# Side-chain replacements in a minibinder against Sortase B

The target is Sortase B from Collinsella intestinalis.

Target sequence: MGWITVSGTSIDLPVALPSKNKARDWYLDHDAWGKRSELGCPYLDVRCKERGAHLLVFGHRLGRSRHMFTELAGTHEQSTFDAIGNATWNSRAGSEVFEPVLSLVVDKDDALIQRFEFDSPSELRDWLTELLARSAAHTGNASDIALEARRALTLVTCAEARRGGRRRTLIVFATR

Starting binder sequence: MSADEAFLFFLAQRFFEKVKYFHERGLDGEEREYYANMLIDVAREVFPEEERERYIEEMERLFRR

In silico complex, binder last:
């Protein structure tokens, strides 16, 4: 289990790591009692490594609620993105601060964001530069951050308020 | 202290801070359900089985304001 805090939002939440015996989206559909719930926990993609180059966290959007990652759903709009501060990731490895870089909207099956292995730091930086070129919103120094990045953290939520929408809003943070 | 113990201590502190925040704020039914489910998951990670029910009962009491 980890913990995510995002400055400029009410996000201050536990993050579950799904076991190999559970579906990747199990925590989106279950409460603590094992019953299905719209209020499922955020979860880390099982392909992520704790010390890997890219952490990918999925969270649900709850319509008009401020719960989960709902406040992130509009970050593809520049003015909404500009209000987002640093993300702090807490785990058994310690505390790590990631600065906001960019936001974009993709199809939920988009393979570009689902990258976890990089052969070198330059591959990670090239990947972030590609995301930046496709971004709908970004910080003023995003190019500098992308060229200096050591790790990335991505938070994912539904782009649309309705359930079952295929588009996802991604907000990408990095540490240098 | 081990890295596991340090992290569990961090989780316990976040649990109590969230309980306090929820109690002071007074949340509607949707927010209450969200925090209850999330806090129960944290409590199961952090506390021994014999203590969990006491903390769960405390959270239910706070939800019934």
């Amino acid at each position: 289990m980890g913990w995510i805090t995002v400055s400029g939002t009410s996000i201050d939440l536990p993050v579950a790591l799904p076991s190999k015996n559970k579906a990747r989206d199990w925590y989106l559909d279950h409460d603590a009692w094992g019953k299905r719930s719209e209020l499922g926990c955020p979860y880390l993609d099982v392909r992520c490594k704790e010390r890997g180059a890219h952490l990918l966290v999925f969270g649900h959007r709850l319509g008009r609620s401020r719960h989960m990652f709902t406040e992130l759903a509009g970050t593809h709009e520049q003015s909404t993105f500009d209000a987002i501060g640093n993300a702090t990731w807490n785990s058994r490895a310690g505390s790590e601060v990631f600065e906001p870089v960019l936001s974009l909207v993709v199809d939920k099956d988009d393979a570009l964001i689902q990258r976890f292995e990089f052969d070198s730091p330059s591959e990670l930086r090239d990947w972030l530069t590609e995301l930046l070129a496709r971004s709908a919103a970004h910080t003023g120094n995003a190019s500098d951050i992308a060229l200096e990045a050591r790790r990335a953290l991505t938070l994912v939520t539904c782009a649309e308020a309705r359930r079952g929408g295929r588009r996802r809003t991604l907000i990408v943070f990095a540490t240098r | 202290m081990s890295a596991d113990e340090a992290f569990l201590f961090f989780l316990a502190q976040r649990f109590f801070e969230k309980v306090k925040y929820f109690h002071e704020r007074g949340l509607d039914g949707e927010e209450r359900e969200y925090y209850a489910n999330m806090l129960i998951d944290v409590a199961r990670e952090v506390f021994p089985e014999e203590e969990r029910e006491r903390y769960i009962e405390e959270m239910e009491r706070l939800f019934r304001r």

Every structure and effect on binding described here is a computed estimate, and none has been measured.

## Variant 1: Phe7→Val

Swapped into the starting binder, Phe7→Val is predicted to impair binding severely. In the binder's first helix, Phe7 rests against the target's Met1, Gly2, Asn90, Ser91 and Arg92. With valine, the binder cannot be placed reliably. A short, branched side chain probably cannot span these two stretches of the target as the ring does. The starting design remains the parent sequence, the best so far and the basis for the next variant.

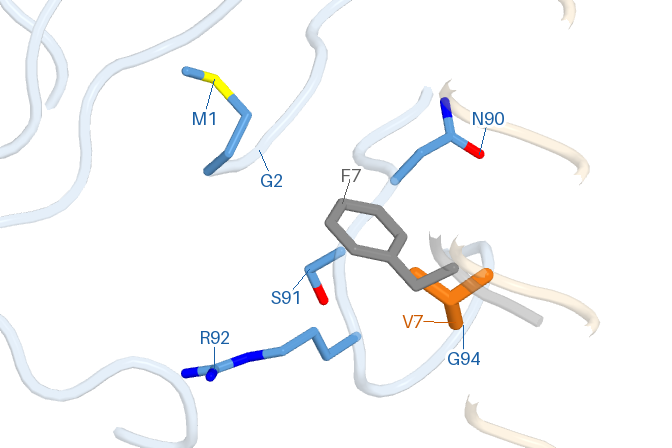
Phe7→Val near target Met1, Gly2 and Asn90 to Arg92, with the old side chain gray, the new one orange and target residues blue. Only one of the repeated predictions is pictured each time, with dashes for its possible hydrogen bonds; the text follows the consensus of the predictions, so the two can differ.

## Variant 2: Tyr34→Trp

The predicted consequence of Tyr34→Trp is greatly strengthened binding. In the second helix, Tyr34 touches target Leu39 and Met68. Tryptophan keeps both, adds target Leu13, Pro14, Cys41, Pro42 and His67, and hydrogen-bonds to the backbone of Gly40. The larger ring appears to fill this mostly nonpolar site better. Elsewhere, binder Phe15 and Glu45 gain contacts with target Trp33, while binder Lys18 leaves target Trp3. This variant becomes the parent sequence.

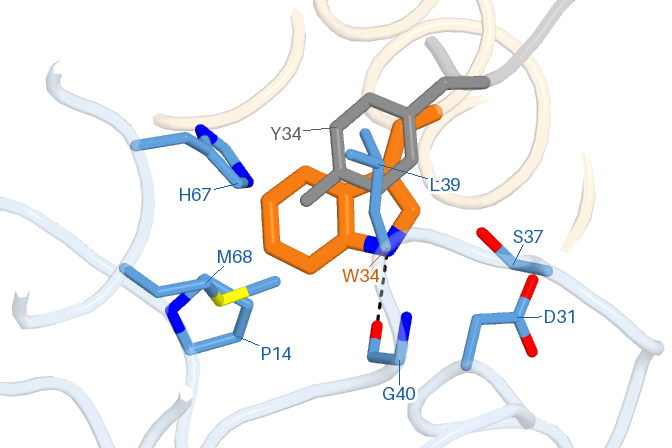
Tyr34→Trp near target Pro14, Leu39, Gly40, His67 and Met68, with the old binder laid onto the new pose.

## Variant 3: Met38→Asp

If the binder undergoes Met38→Asp, the complex is expected to form far less readily. One turn beyond Trp34, Met38 lies against target Pro14, Asp31 and Trp33. The variant has no dependable modelled arrangement, plausibly because aspartate removes nonpolar surface and brings a negative charge toward Asp31. Methionine stays.

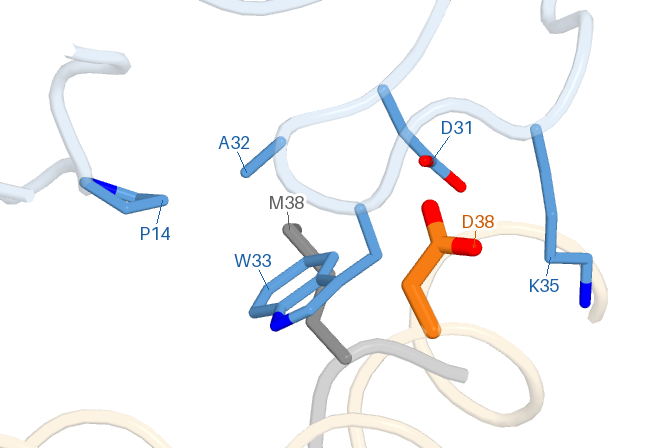
Met38→Asp beside target Pro14, Asp31 and Trp33.

## Variant 4: Asp4→Glu, Lys18→Trp and Met38→Ile

Once Asp4→Glu, Lys18→Trp and Met38→Ile are made, the predicted interaction is badly undermined. In the parent sequence, Asp4 forms a salt bridge with target Arg92, Lys18 forms one with target Asp12, and Met38 touches target Pro14, Asp31 and Trp33. The variant's position on the target is uncertain. Tryptophan cannot supply lysine's charge, and branched isoleucine may fit worse than flexible methionine, but their effects cannot be separated. None of the three is kept.

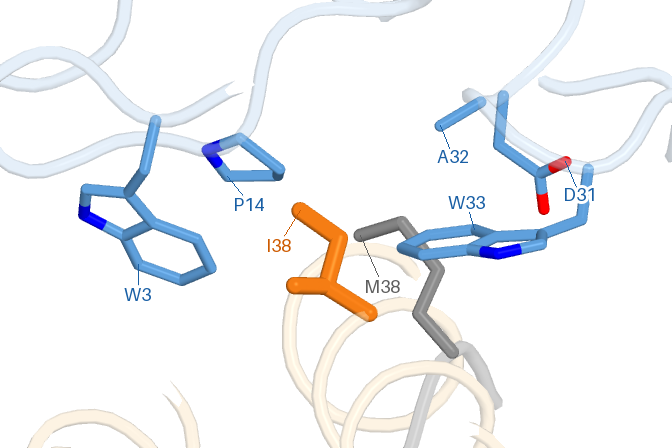
Met38→Ile with target Trp3, Pro14, Asp31 and Trp33.

## Variant 5: Phe7→Tyr, Leu11→Gln and Val42→Ser

Introduced into the parent sequence, Phe7→Tyr, Leu11→Gln and Val42→Ser sharply impair modelled binding. Besides the Phe7 site, these replacements affect the contacts of Leu11 with target Met1 and Trp3, and of Val42 with target Trp33. No trustworthy complex emerges. All three add polar groups that may be costly to bury, though no single one can be blamed. The parent sequence stands.

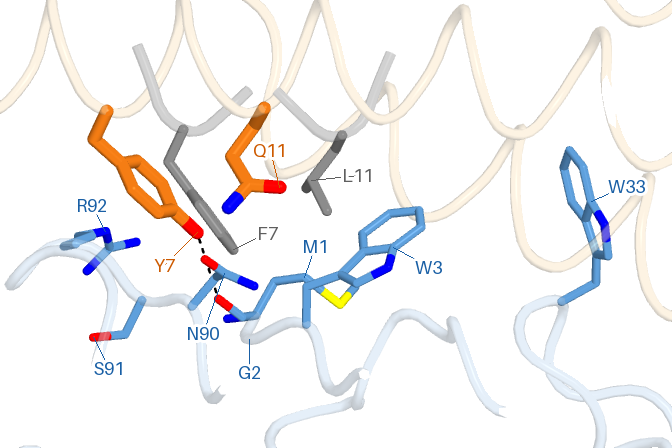
Phe7→Tyr and Leu11→Gln with target Met1 to Trp3, Trp33 and Asn90 to Arg92.

## Variant 6: Lys18→Arg

The computed consequence of Lys18→Arg is strengthened binding. From the first helix, arginine keeps the salt bridge to target Asp12, gives up lysine's hydrogen bond to that residue's backbone, and adds contact with target Trp3. Its flat, charged end may suit a site offering both an acid and an aromatic ring.

Binder Tyr35 now also touches Trp3 and bonds to the Asp12 backbone, while binder Glu30 trades its closeness to target Glu38 for a salt bridge with target Arg64. Arg18 is carried forward.

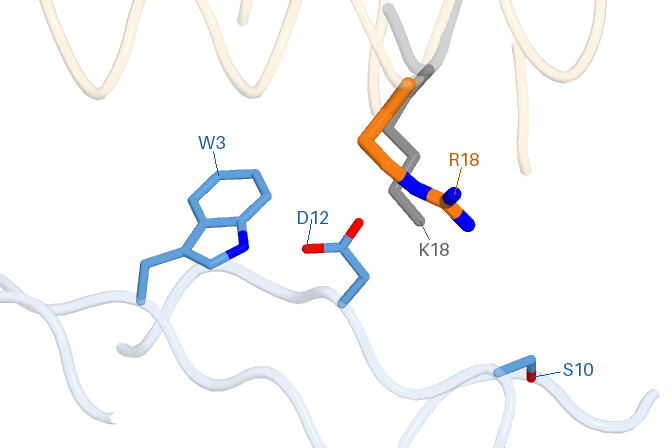
Lys18→Arg beside target Trp3, Ser10 and Asp12.

## Variant 7: Glu30→Leu

If the binder undergoes Glu30→Leu, the complex is predicted to form about as readily. Glu30, in the second helix, touches target Leu39 and pairs with target Arg64, whereas leucine only grazes target Glu38 and Leu39. The salt bridge thus seems to contribute little overall. With no gain, the parent sequence keeps glutamate.

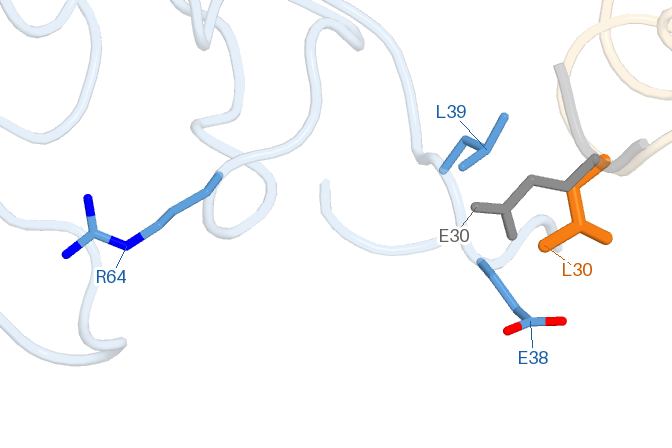
Glu30→Leu near target Glu38, Leu39 and Arg64.

## Variant 8: Tyr35→Phe

Once Tyr35→Phe is made, the modelled interaction is essentially preserved. The ring still meets target Trp3, but loses contact with target His67 and, lacking a hydroxyl, the hydrogen bond to the target's Asp12 backbone. Binder Arg18 picks up a bond to that backbone, which may compensate, while binder Leu11 slips off Trp3. Tyrosine is retained.

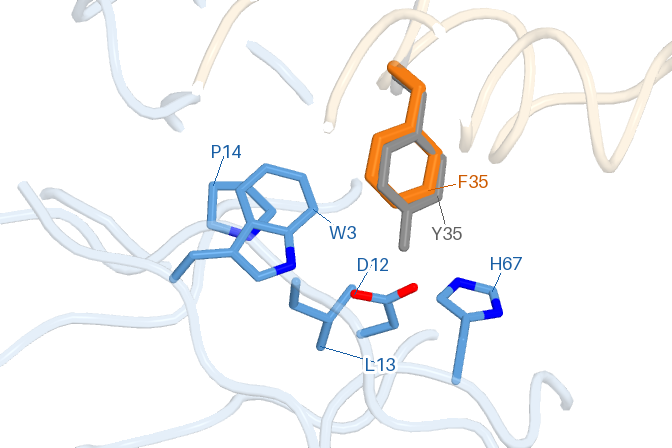
Tyr35→Phe among target Trp3, Asp12, Leu13, Pro14 and His67.

## Variant 9: Val42→Ala

Swapped into the parent sequence, Val42→Ala greatly impairs predicted binding. Valine, in the second helix, sits against target Trp33. With alanine the binder shifts, and this position meets target Pro14 and Cys41 instead. Binder Val46 reaches target Met1, but binder Leu11, Phe15 and Glu30 lose target Met1, Trp33 and Leu39, respectively. Valine's bulk probably helps seat the whole binder, and it stays.

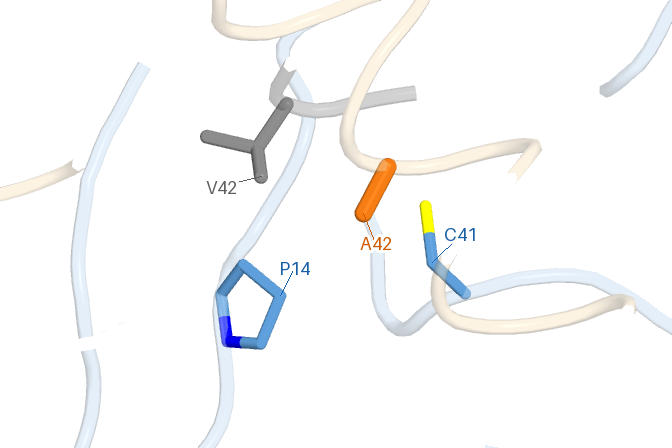
Val42→Ala near target Pro14 and Cys41, with the old binder laid onto the new pose.

## Variant 10: Ala12→Val

The expected consequence of Ala12→Val is much weaker binding. Neither side chain at this first-helix position makes lasting contact with the target, yet the binder moves. Its Phe15 loses target Pro14 and Trp33, and its Glu30 loses target Leu39, while the second helix gains contacts with target Leu13, Pro14 and Cys41. Direct contacts do not explain the shift; perhaps the extra bulk disturbs how the binder's helices fit together. Alanine is kept.

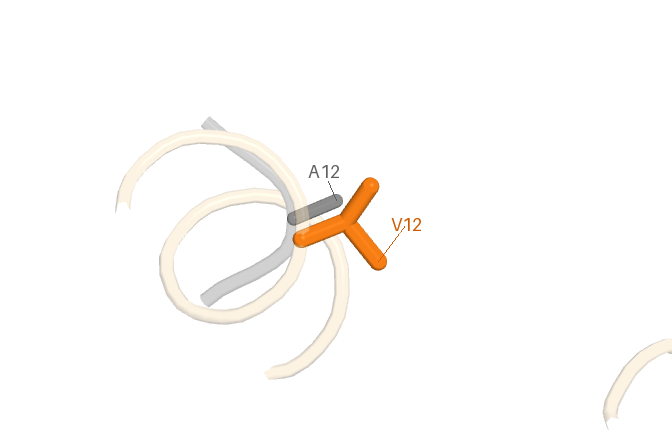
Ala12→Val, with no target residue close enough to be drawn.

## Variant 11: Arg14→Lys, Glu31→Ile and Arg32→Lys

If the binder undergoes Arg14→Lys, Glu31→Ile and Arg32→Lys, the complex is predicted to form more readily. Lys14 preserves arginine's contact with target Trp3 and its salt bridge to target Asp12. Ile31 still touches target His67, without glutamate's hydrogen bond, and position 32 has no steady target partner before or after.

Binder Trp34 and Tyr35 both lose His67, and binder Glu30 again approaches the like charge of target Glu38. These contacts offer no clear reason for the gain, and no replacement earns individual credit. All three enter the parent sequence.

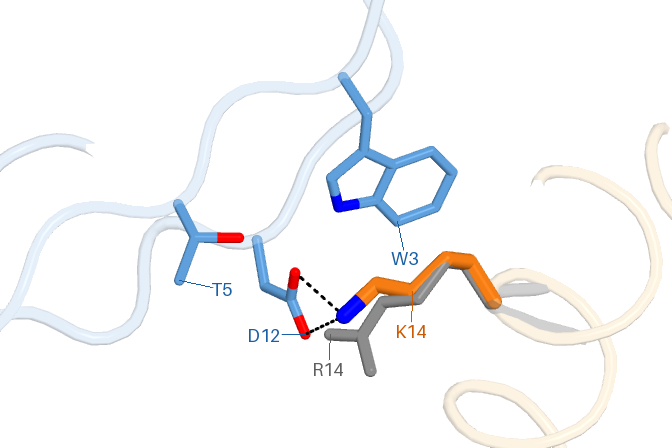
Arg14→Lys beside target Trp3, Thr5 and Asp12.

## Variant 12: Phe15→Gln

Once Phe15→Gln is made, the computed interaction is severely undermined. From the first helix, Phe15 touches three target rings, those of Trp3, Pro14 and Trp33. With glutamine, the binder finds no convincing placement. A flexible polar amide is probably a poor substitute for an aromatic face here. Phenylalanine stays.

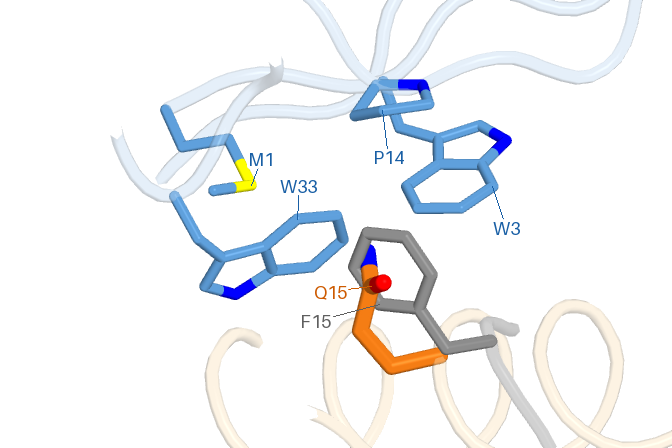
Phe15→Gln among target Met1, Trp3, Pro14 and Trp33.

## Variant 13: Arg18→Lys, Ile31→Glu and Trp34→Tyr

Put into the parent sequence, Arg18→Lys, Ile31→Glu and Trp34→Tyr strongly impair predicted binding. Each restores a starting residue. Lys18 keeps the salt bridge to target Asp12 and bonds to its backbone, but loses target Trp3. Glu31 hydrogen-bonds to target His67. Tyr34 holds target Leu39 and the Gly40 backbone and adds Asp31, but gives up Leu13, Pro14, Cys41 and Met68.

Binder Phe15 also loses target Trp33, and binder Tyr35 loses target Trp3 and Asp12. The new hydrogen bonds apparently cannot make up for the lost packing, in line with the earlier single replacements at positions 18 and 34. The parent sequence is unchanged.

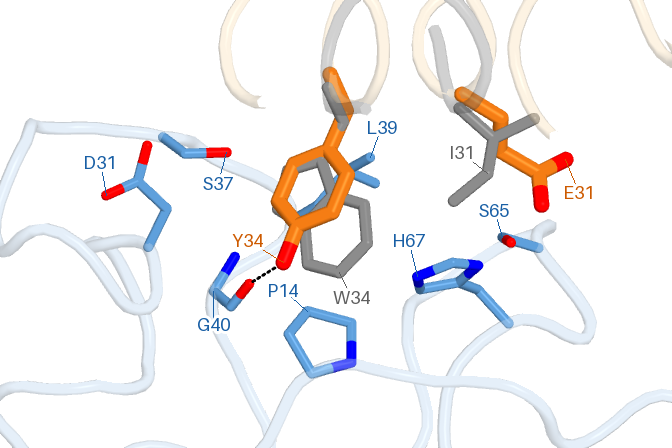
Trp34→Tyr and Ile31→Glu near target Pro14, Asp31, Leu39, Gly40 and His67.

## Variant 14: Ala6→Glu

The predicted consequence of Ala6→Glu is roughly preserved binding. Neither residue at this first-helix position engages the target consistently, which probably explains why the added charge is tolerated. The replacement is not carried forward.

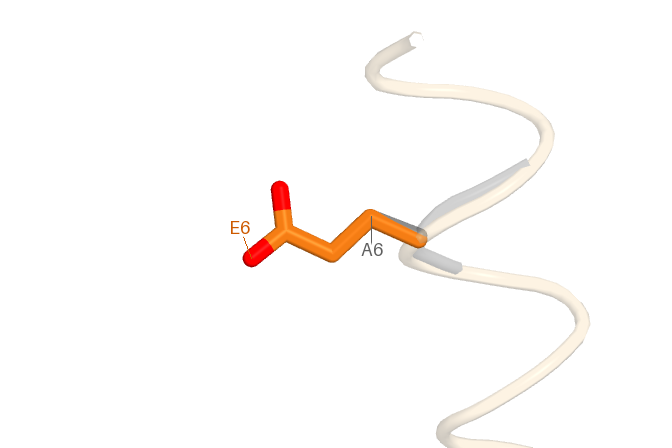
Ala6→Glu, with no target residue near enough to show.

## Variant 15: Phe7→Ile, Tyr35→Ile and Asp41→Thr

If the binder undergoes Phe7→Ile, Tyr35→Ile and Asp41→Thr, the complex is expected to form far less readily. The replacements remove the Phe7 ring from its site by target Met1 and Arg92, and the Tyr35 ring from target Trp3. They also remove Asp41, which touches target Trp33 and pairs with target Lys35, although it lies near the like-charged target Asp31. The new arrangement is too uncertain to interpret. Losing Phe7 could be enough, as with valine, but this variant does not isolate it. None is adopted.

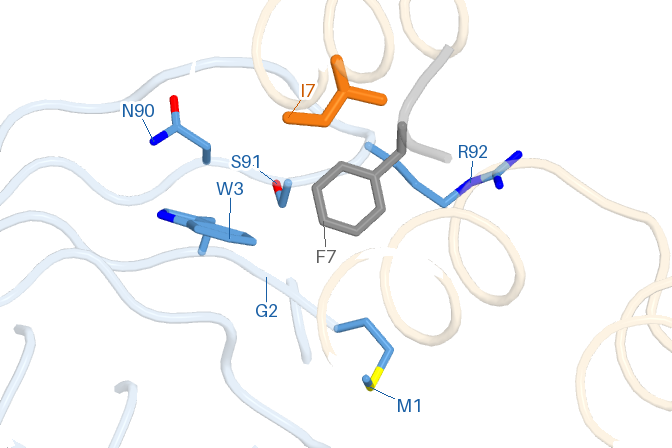
Phe7→Ile near target Met1 to Trp3 and Asn90 to Arg92.

## The final design

The best design is variant 11, which carries Arg14→Lys, Lys18→Arg, Glu31→Ile, Arg32→Lys and Tyr34→Trp. It is predicted to bind far better than the starting binder, with a confidently modelled interface.

Final sequence: MSADEAFLFFLAQKFFERVKYFHERGLDGEIKEWYANMLIDVAREVFPEEERERYIEEMERLFRR

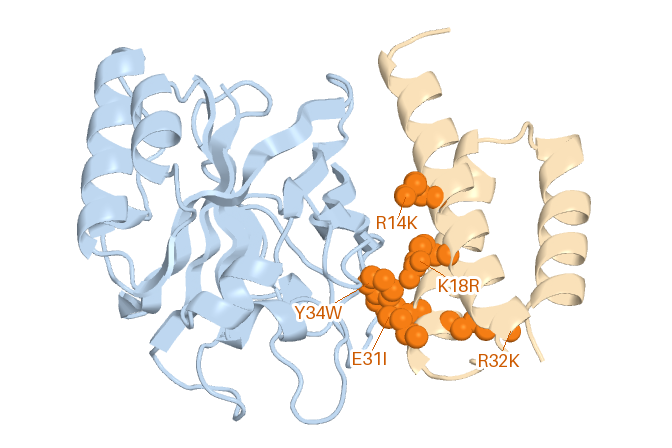
The whole final complex, with the target pale blue, the binder pale orange and side chains that differ from the start as orange spheres.

## What this target wants from a binder

The predictions favor aromatic side chains at three binder positions: Phe7 against target Met1, Gly2 and Asn90 to Arg92; Phe15 among target Trp3, Pro14 and Trp33; and Trp34 in the site lined by target Leu13, Pro14, Leu39, Cys41 and Met68. Binder Met38 and Val42 add nonpolar bulk against target Trp33. Positive side chains at binder positions 14 and 18 pair with target Asp12, with arginine preferred at 18.

There is some latitude elsewhere in the binder, since glutamate at 6, leucine at 30 and phenylalanine at 35 each leave predicted binding about the same. The predictions argue against shrinking Phe7 or Val42, putting a polar amide at 15 or an acid at 38, and enlarging Ala12 to valine, even though that position makes no steady contact with the target.